# Side-chain chemistry at a nanobody interface with RelE

A surface that mixes aliphatic side chains, threonine hydroxyls and charged groups poses a chemical problem: a binder must cover its nonpolar atoms without leaving polar ones cut off from both water and partners. Here that surface belongs to RelE, the mRNA-degrading endonuclease of an Actinomycetota RelBE toxin-antitoxin system, and the binder is a nanobody. All structures and outcomes are computed predictions, not measurements, and real binding may differ.

Target sequence: MTEGEPYELVLTPPATRALRDKLPEPVAVAVIEFLTTALIGNPQRVGKALRDDLAGIWSARRGTYRVLYRINEAQREVVVLRIEHRRDVYRPF

Starting nanobody: QLQLVESGGGLVQPGGSLRLSCAASGFELFVAYMAWVRQPHGKGLEYIATINPNGDYKWYSDSVKGRFTISRDNAKNTLYLQMNSLKPEDTAMYYCARLKGGSSGHKISYKGQGTQVTVSS

In silico complex, binder last:
Amino acid sequence: MTEGEPYELVLTPPATRALRDKLPEPVAVAVIEFLTTALIGNPQRVGKALRDDLAGIWSARRGTYRVLYRINEAQREVVVLRIEHRRDVYRPF
Amino acid sequence: QLQLVESGGGLVQPGGSLRLSCAASGFELFVAYMAWVRQPHGKGLEYIATINPNGDYKWYSDSVKGRFTISRDNAKNTLYLQMNSLKPEDTAMYYCARLKGGSSGHKISYKGQGTQVTVSS
């Protein structure tokens, strides 16, 4: 559980499109800060491993957004699969 | 394959100006903390400027503050360094670098091949 060397960040095309084109700019800025600081610093601590048919995928929730990712320990990289954003604050994800 | 390719170096007289460019490929610049670092011949690396992903936070070393400006164009995947009021002590190999963010901060994850800047009469 101790901090290790930061991971390399890899974005899939869906994650890139979300950050570049789909998310409101303030949300995209917040997500980028999270990805490039906390997430690559300790991806096991900031999220949780999913189970069953989503085994191997991790989820980290921050306020109104959630990041889905894989951790590739062999290459020491975090691969961001998807970024989900809740626009309606009265609804859960 | 990750690449950072610097350009714009050259020979310039004291007091002159140069603009360095760094073309990035193999990753998206808009999610990266970036830096310019330099290495005078026979000396260690010196971090001279850093910039966060959206460009609203910049840091400069005291040796260049007020004379150099770091900037980025995320749409072109390109980093820039505007160097004004150049001095002989600015002579060095200049490198574009991608930094790791997070708790480690400022650690270089990838560095280009460099472009030489020589300030001489």

Numbering is sequential along each chain and follows no antibody scheme. Target residues are marked as RelE's, and all others are the nanobody's.

Initially, Phe30, Val31 and Pro53 gather around RelE Ile32, with Phe30 also covering RelE Thr16 and Leu19. Tyr33 rests on RelE Thr36 and hydrogen-bonds to RelE Glu33, while Lys100 lies against RelE Pro6. Glu28, Arg98 and Lys107 form salt bridges with RelE Arg20, Glu8 and Glu5, respectively. Each variant is built from and compared with the best sequence so far, called the working design.

## The helical face and its periphery

Our model suggests that Phe30→Leu/Tyr33→Leu/Asn52→Met hinders recognition of RelE. The edits remove aromatic rings from the target's helices and replace an asparagine that grazes RelE Glu33. No reliable pose emerges. Leucine may be too small to stand in for the rings, although the individual effects cannot be separated.

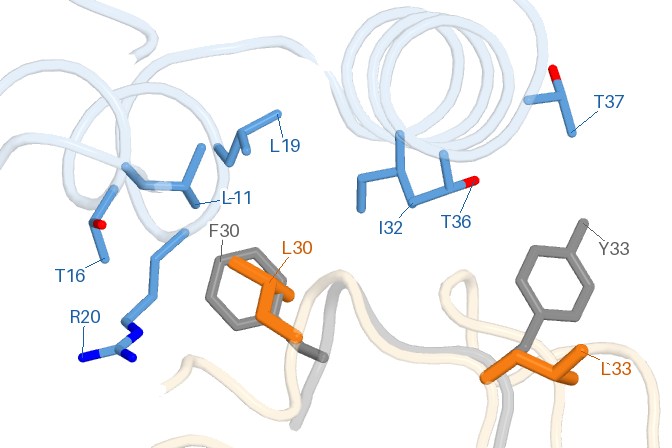
Phe30→Leu and Tyr33→Leu near RelE Leu19, Ile32 and Thr36, with old side chains gray, new ones orange and target residues blue. Dashes in these pictures mark polar contacts in a single prediction; only those that persist from model to model count as bonds in the text.

The Tyr57→Ser/Gly105→Tyr variant shows better predicted binding and becomes the working design. Neither position holds a steady contact with RelE before or after, so direct contacts do not explain the gain. In this design Phe30 also reaches RelE Arg20, Lys100 pairs with RelE Glu5, and Tyr33 keeps only its packing.

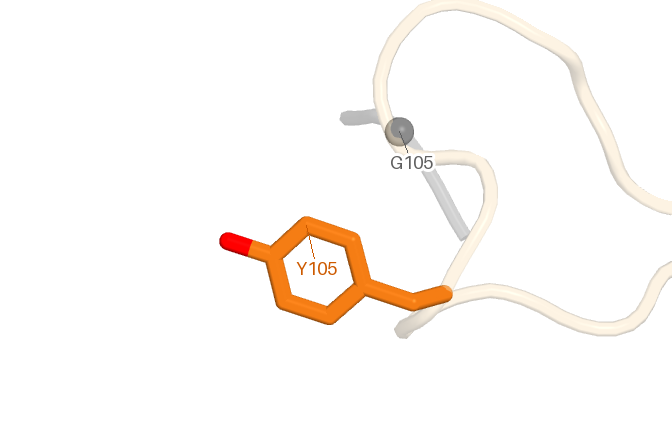
Gly105→Tyr, with the old binder superposed on the new pose and no RelE residue close enough to draw.

## The acidic N-terminal segment and the hydrophobic patch

With Asn54→Ala/Lys100→Leu in place, the binder is predicted to underperform the working design. Leucine cannot reproduce the lysine's salt bridge to RelE Glu5, and alanine shortens a side chain that brushes RelE Val29. Either loss could matter, and the variant's placement is too uncertain to distinguish them.

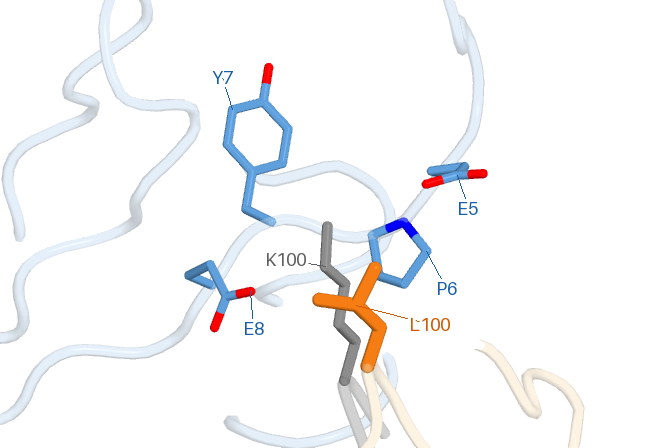
Lys100→Leu beside RelE Glu5, Pro6, Tyr7 and Glu8.

Following Phe30→Asn/Lys100→Arg, computed binding is sharply reduced, and no dependable pose is found. Arginine preserves the positive charge that pairs with RelE Glu5, whereas asparagine puts a small polar amide in place of a ring spanning RelE Thr16, Leu19, Arg20 and Ile32. Lost hydrophobic packing seems the likelier cause, though it is not isolated.

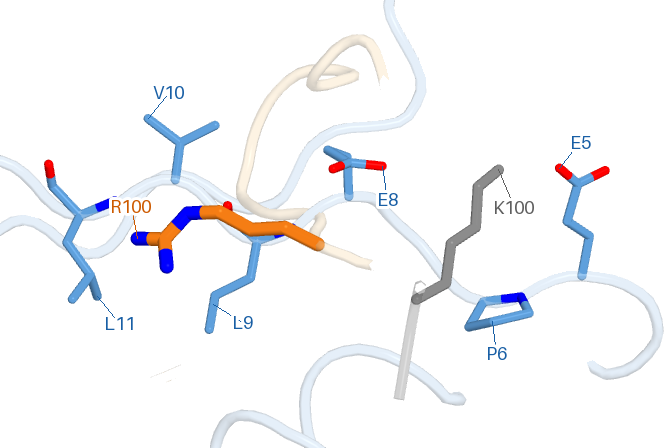
Lys100→Arg near RelE Glu5, Pro6 and Glu8, with the variant superposed on the earlier pose.

The model suggests that Lys100→Tyr/Gly101→Trp impairs recognition. Tyrosine gives up the charge facing RelE Glu5, and tryptophan adds bulk where glycine only skims RelE Thr36 and Ile40. Crowding or reduced loop flexibility is plausible, but the new contacts cannot be assigned with confidence.

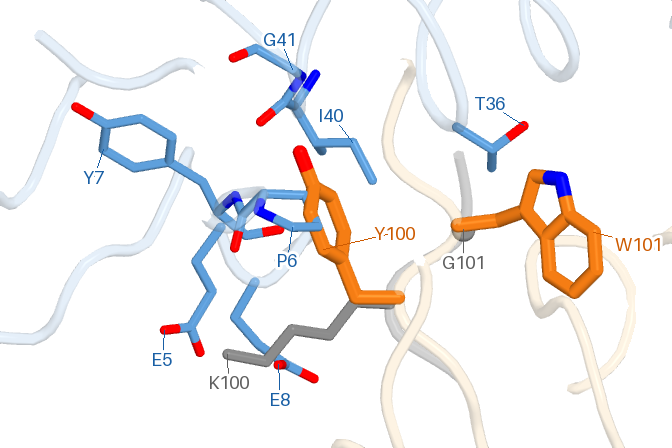
Lys100→Tyr/Gly101→Trp overlaid on the earlier pose, near RelE Glu5, Pro6, Thr36 and Ile40.

The Asn54→Ala/Lys58→Ile/Lys100→Leu variant shows poorer predicted binding and no settled orientation. It again alters the side chains facing RelE Val29 and Glu5, now with a further edit at Lys58, which has no stable target partner. The added isoleucine does not rescue the pair.

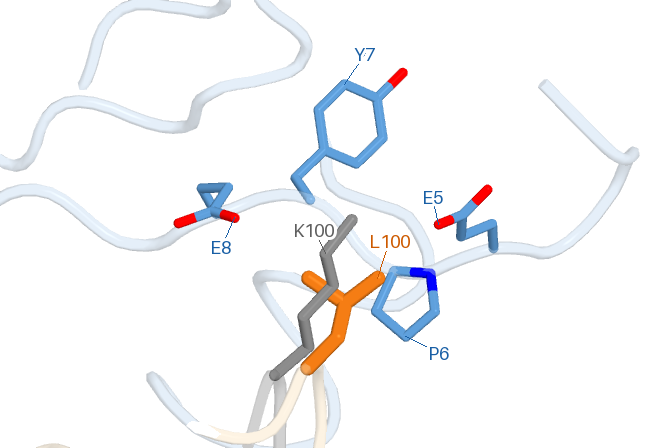
Lys100→Leu with the RelE segment from Glu5 to Glu8.

With Phe30→Glu/Lys100→Ile in place, the binder is expected to fall far short of the working design. Glutamate would bring a charge to the nonpolar patch around RelE Leu19 and Ile32, while isoleucine removes one beside RelE Glu5. The pose is unresolved, but the cost of stripping water from a carboxylate could help explain so large a decline.

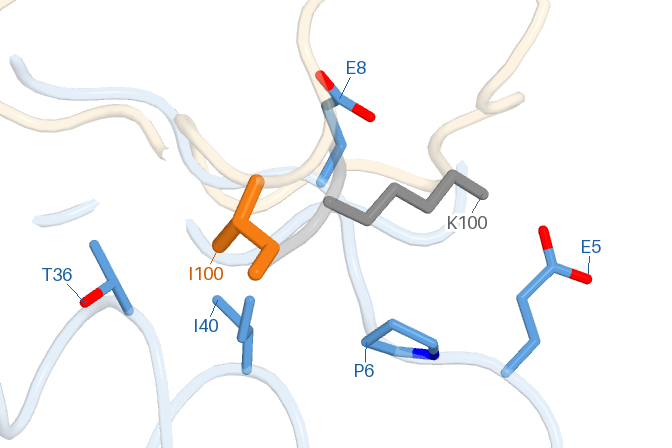
Lys100→Ile overlaid on the earlier pose, near RelE Glu5, Pro6 and Ile40.

Following Pro53→Leu/Arg98→Lys, modelled binding is essentially unaltered. Lysine keeps the salt bridge to RelE Glu8, suggesting that either cation can serve. Leu53 leans on RelE Thr36, whereas proline meets RelE Ile32. Elsewhere, Val31 gains packing against RelE Leu9, but Phe30 loses RelE Thr16 and Tyr33 loses RelE Thr36. These exchanges may cancel, and the edits are not retained.

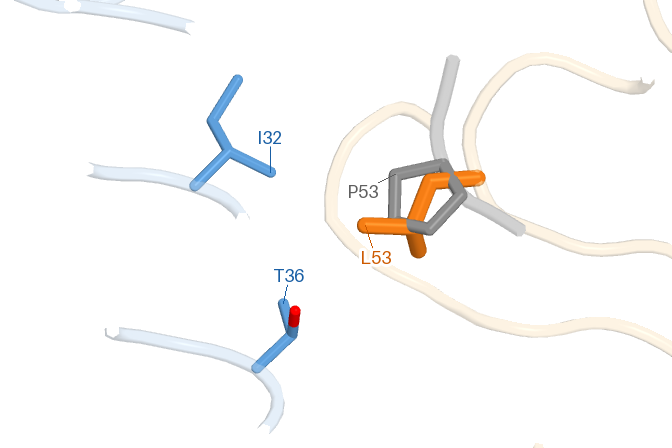
Pro53→Leu beside RelE Ile32 and Thr36.

## Around RelE Thr36 and Pro6

Our model suggests that Tyr33→Leu/Gly102→His/Ser103→Tyr weakens recognition. In the working design, Tyr33 lies against RelE Thr36 and Gly102 forms a backbone-to-backbone hydrogen bond with the same residue, while Ser103 has no steady partner. The variant cannot be placed reliably. Leucine may cover the threonine less well, and histidine may disfavor a backbone conformation open to glycine.

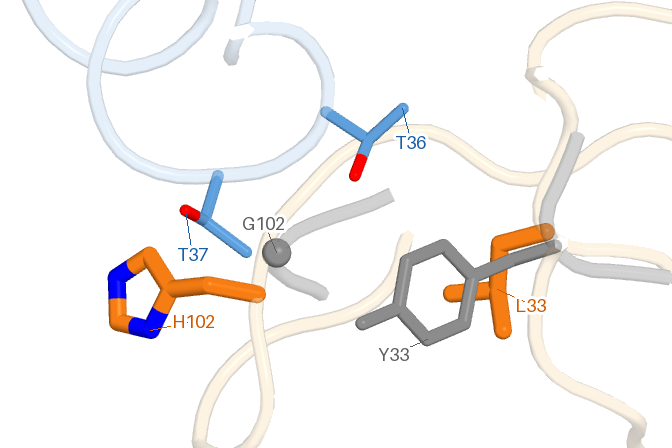
Gly102→His and Tyr33→Leu beside RelE Thr36 and Thr37.

The Phe30→Ser/Tyr33→Gln/Gly102→Asn variant shows much poorer predicted binding. Polar side chains replace the rings covering RelE Leu19, Ile32 and Thr36, and the hydrogen-bonding glycine changes too. No convincing complex forms in the model, consistent with several supports being weakened at once.

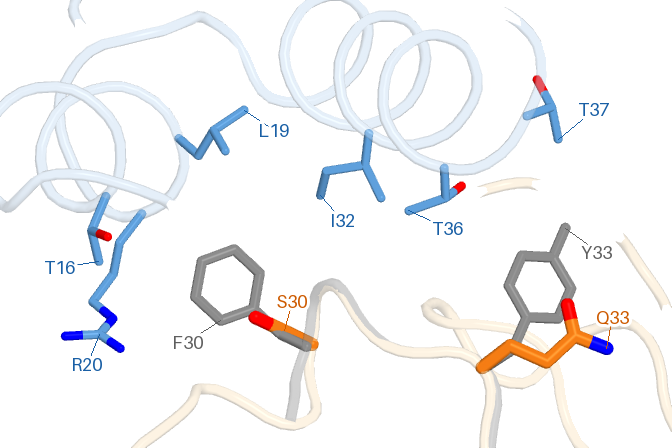
Phe30→Ser and Tyr33→Gln overlaid on the earlier pose, near RelE Leu19, Ile32 and Thr36.

With Asn54→Ala/Ser57→Asp/Lys100→Leu in place, the binder is predicted to trail the working design, and its pose is uncertain. Ser57 has no lasting contact to lose, so suspicion falls again on the light touch at RelE Val29 and the salt bridge to RelE Glu5. The edits at positions 54 and 100 remain confounded.

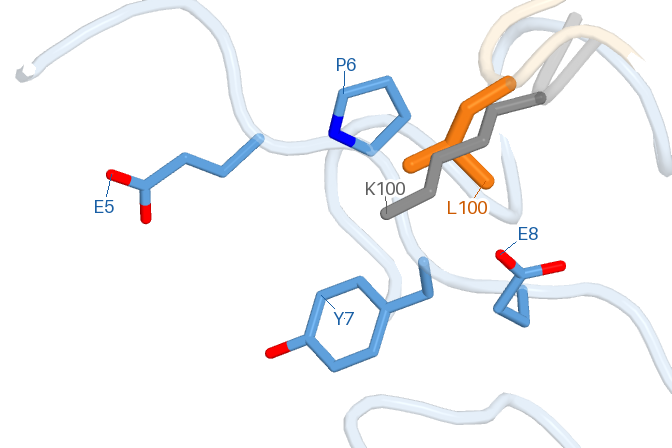
Lys100→Leu alongside RelE Glu5, Pro6 and Glu8.

Following Tyr33→Trp/Lys100→Leu/Ser104→Pro, computed binding is enhanced, and all three edits enter the working design. Trp33 keeps the packing on RelE Thr36 and adds a hydrogen bond to it. An indole offers a broad face and an NH donor, which plausibly suits a residue that is partly nonpolar and partly polar. Leu100 gives up the salt bridge but still rests on RelE Pro6, and position 104 makes no steady contact as serine or proline. No single edit can be credited, but a charge at position 100 is evidently dispensable here.

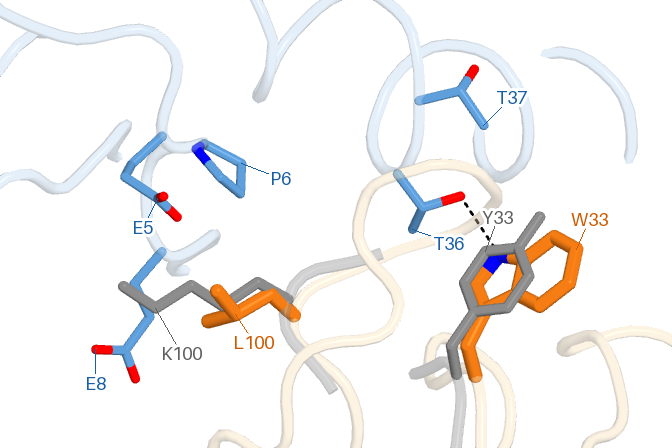
Lys100→Leu and Tyr33→Trp with RelE Glu5, Pro6, Thr36 and Thr37.

## Salt bridges and flanking positions

The model suggests that Glu28→Gln/Phe30→Asp severely hinders recognition. Glutamine neutralizes the partner of RelE Arg20, and aspartate substitutes a short, charged group for the ring on the hydrophobic patch. No trustworthy pose remains. Every polar replacement of Phe30 accompanies a large decline, whatever the companion edits, which implicates the loss of this ring.

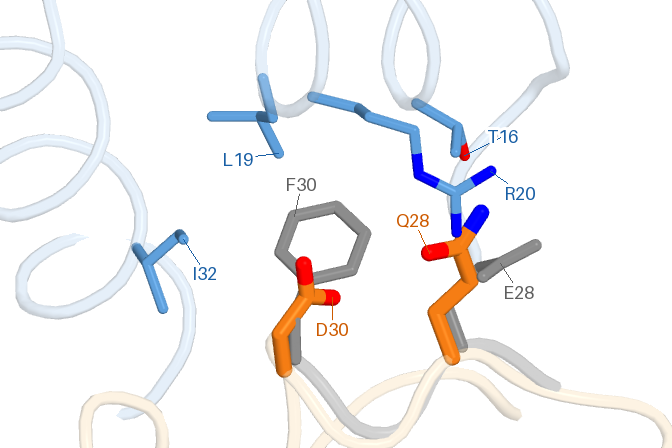
Glu28→Gln/Phe30→Asp overlaid on the earlier pose, near RelE Thr16, Leu19, Arg20 and Ile32.

The Arg98→His/Leu100→Phe variant shows poorer modelled binding. Histidine, shorter than arginine and mostly neutral, loses the salt bridge to RelE Glu8. The binder also shifts: Phe100 leaves RelE Pro6 for RelE Leu11, Thr16, Leu19, Arg20 and Ile32, while Phe30 loses RelE Thr16. The new ring may compete for the patch that Phe30 already covers, so its extensive packing need not benefit the whole interface.

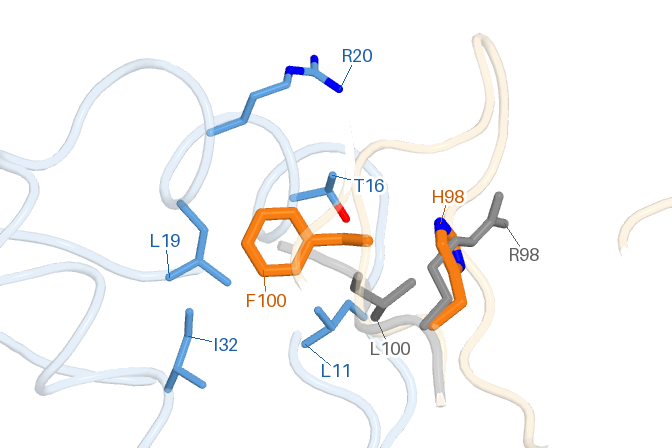
Arg98→His/Leu100→Phe with RelE Leu11, Thr16, Leu19, Arg20 and Ile32, the old binder superposed on the new pose.

With Asn54→Ala/Ser57→Asp in place, the binder is expected to underperform the working design. Ala54 loses the glancing contact with RelE Val29, and position 57 still has no steady partner. So small a contact change explains little, but the result suggests that the earlier declines involving Ala54 need not arise from Leu100.

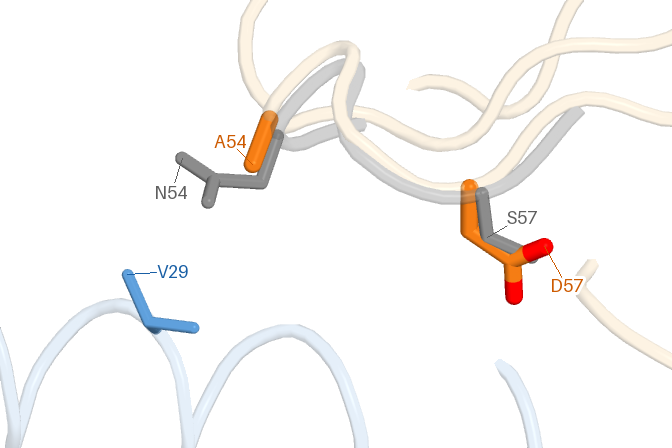
Asn54→Ala/Ser57→Asp with RelE Val29.

Following Leu29→Phe/Ser103→Leu, predicted binding is enhanced, and both edits are carried forward. Position 29 makes no persistent target contact in either form, and position 103 only grazes RelE Thr37 before and after. The contacts leave the gain unexplained, although an effect on loop shape is possible.

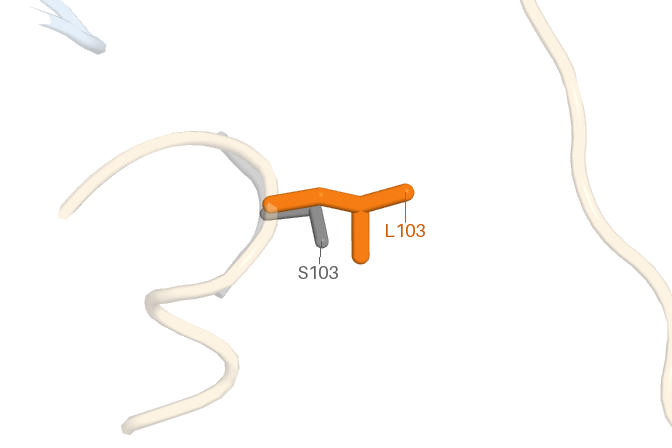
Ser103→Leu, with no RelE residue near enough to draw.

Our model suggests that Trp33→Tyr/Lys107→His strongly hinders recognition, leaving no well-defined pose. The edits remove the indole that hydrogen-bonds to RelE Thr36 and now also covers RelE Thr37, along with the lysine paired with RelE Glu5. Earlier working designs tolerate Tyr33, but they carry both Lys100 and Lys107. Losing the remaining cation near RelE Glu5 may therefore compound the effect of the smaller ring.

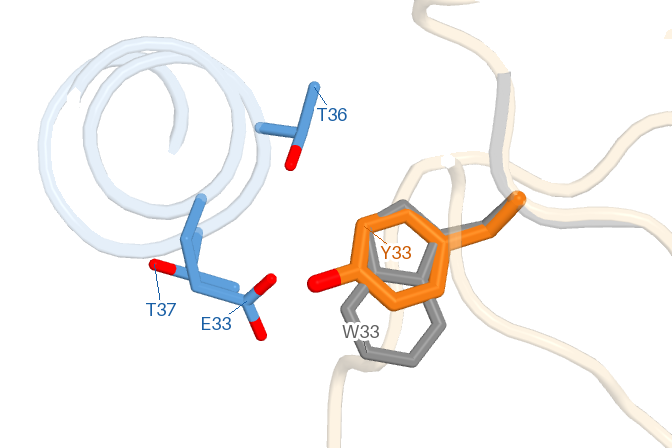
Trp33→Tyr overlaid on the earlier pose, near RelE Glu33, Thr36 and Thr37.

## The assembled interface

The best design carries Leu29→Phe/Tyr33→Trp/Tyr57→Ser/Lys100→Leu/Ser103→Leu/Ser104→Pro/Gly105→Tyr. It is predicted to be a far better binder than the starting nanobody, with moderate confidence in its interface. In this complex Asn54 packs against RelE Val29, and Tyr105, which lacks steady contacts when introduced, lies across RelE Pro6, Thr37, Ile40 and Gly41.

Final nanobody: QLQLVESGGGLVQPGGSLRLSCAASGFEFFVAWMAWVRQPHGKGLEYIATINPNGDSKWYSDSVKGRFTISRDNAKNTLYLQMNSLKPEDTAMYYCARLLGGLPYHKISYKGQGTQVTVSS

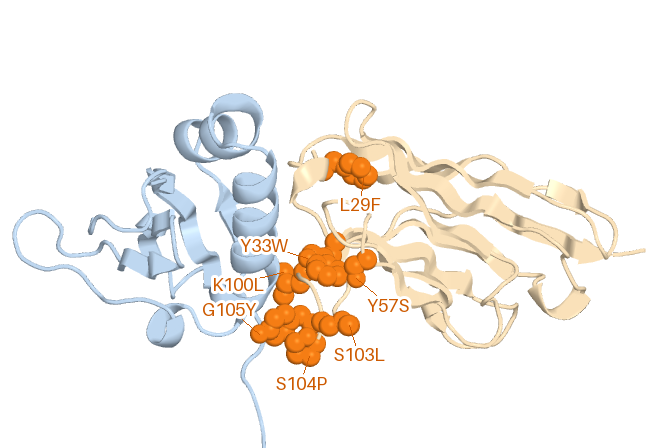
The final complex, with RelE pale blue, the nanobody pale orange and side chains that differ from the start as orange spheres.

The predictions favor a large hydrophobic ring at position 30, where phenylalanine covers RelE Thr16, Leu19, Arg20 and Ile32, supported by nonpolar Val31 and Pro53. At RelE Thr36 they favor packing combined with hydrogen bonding, supplied by Trp33 and the Gly102 backbone. Leu100 and Tyr105 cover RelE Pro6, while cations at positions 98 and 107 meet RelE Glu8 and Glu5.

Because every variant combines edits, these preferences remain inferences. On that basis, the predictions argue against polar or charged residues at position 30, nonaromatic ones at 33, alanine at 54, aromatic rings at 100, larger residues in place of Gly101 or Gly102, and histidine in place of either salt-bridging cation.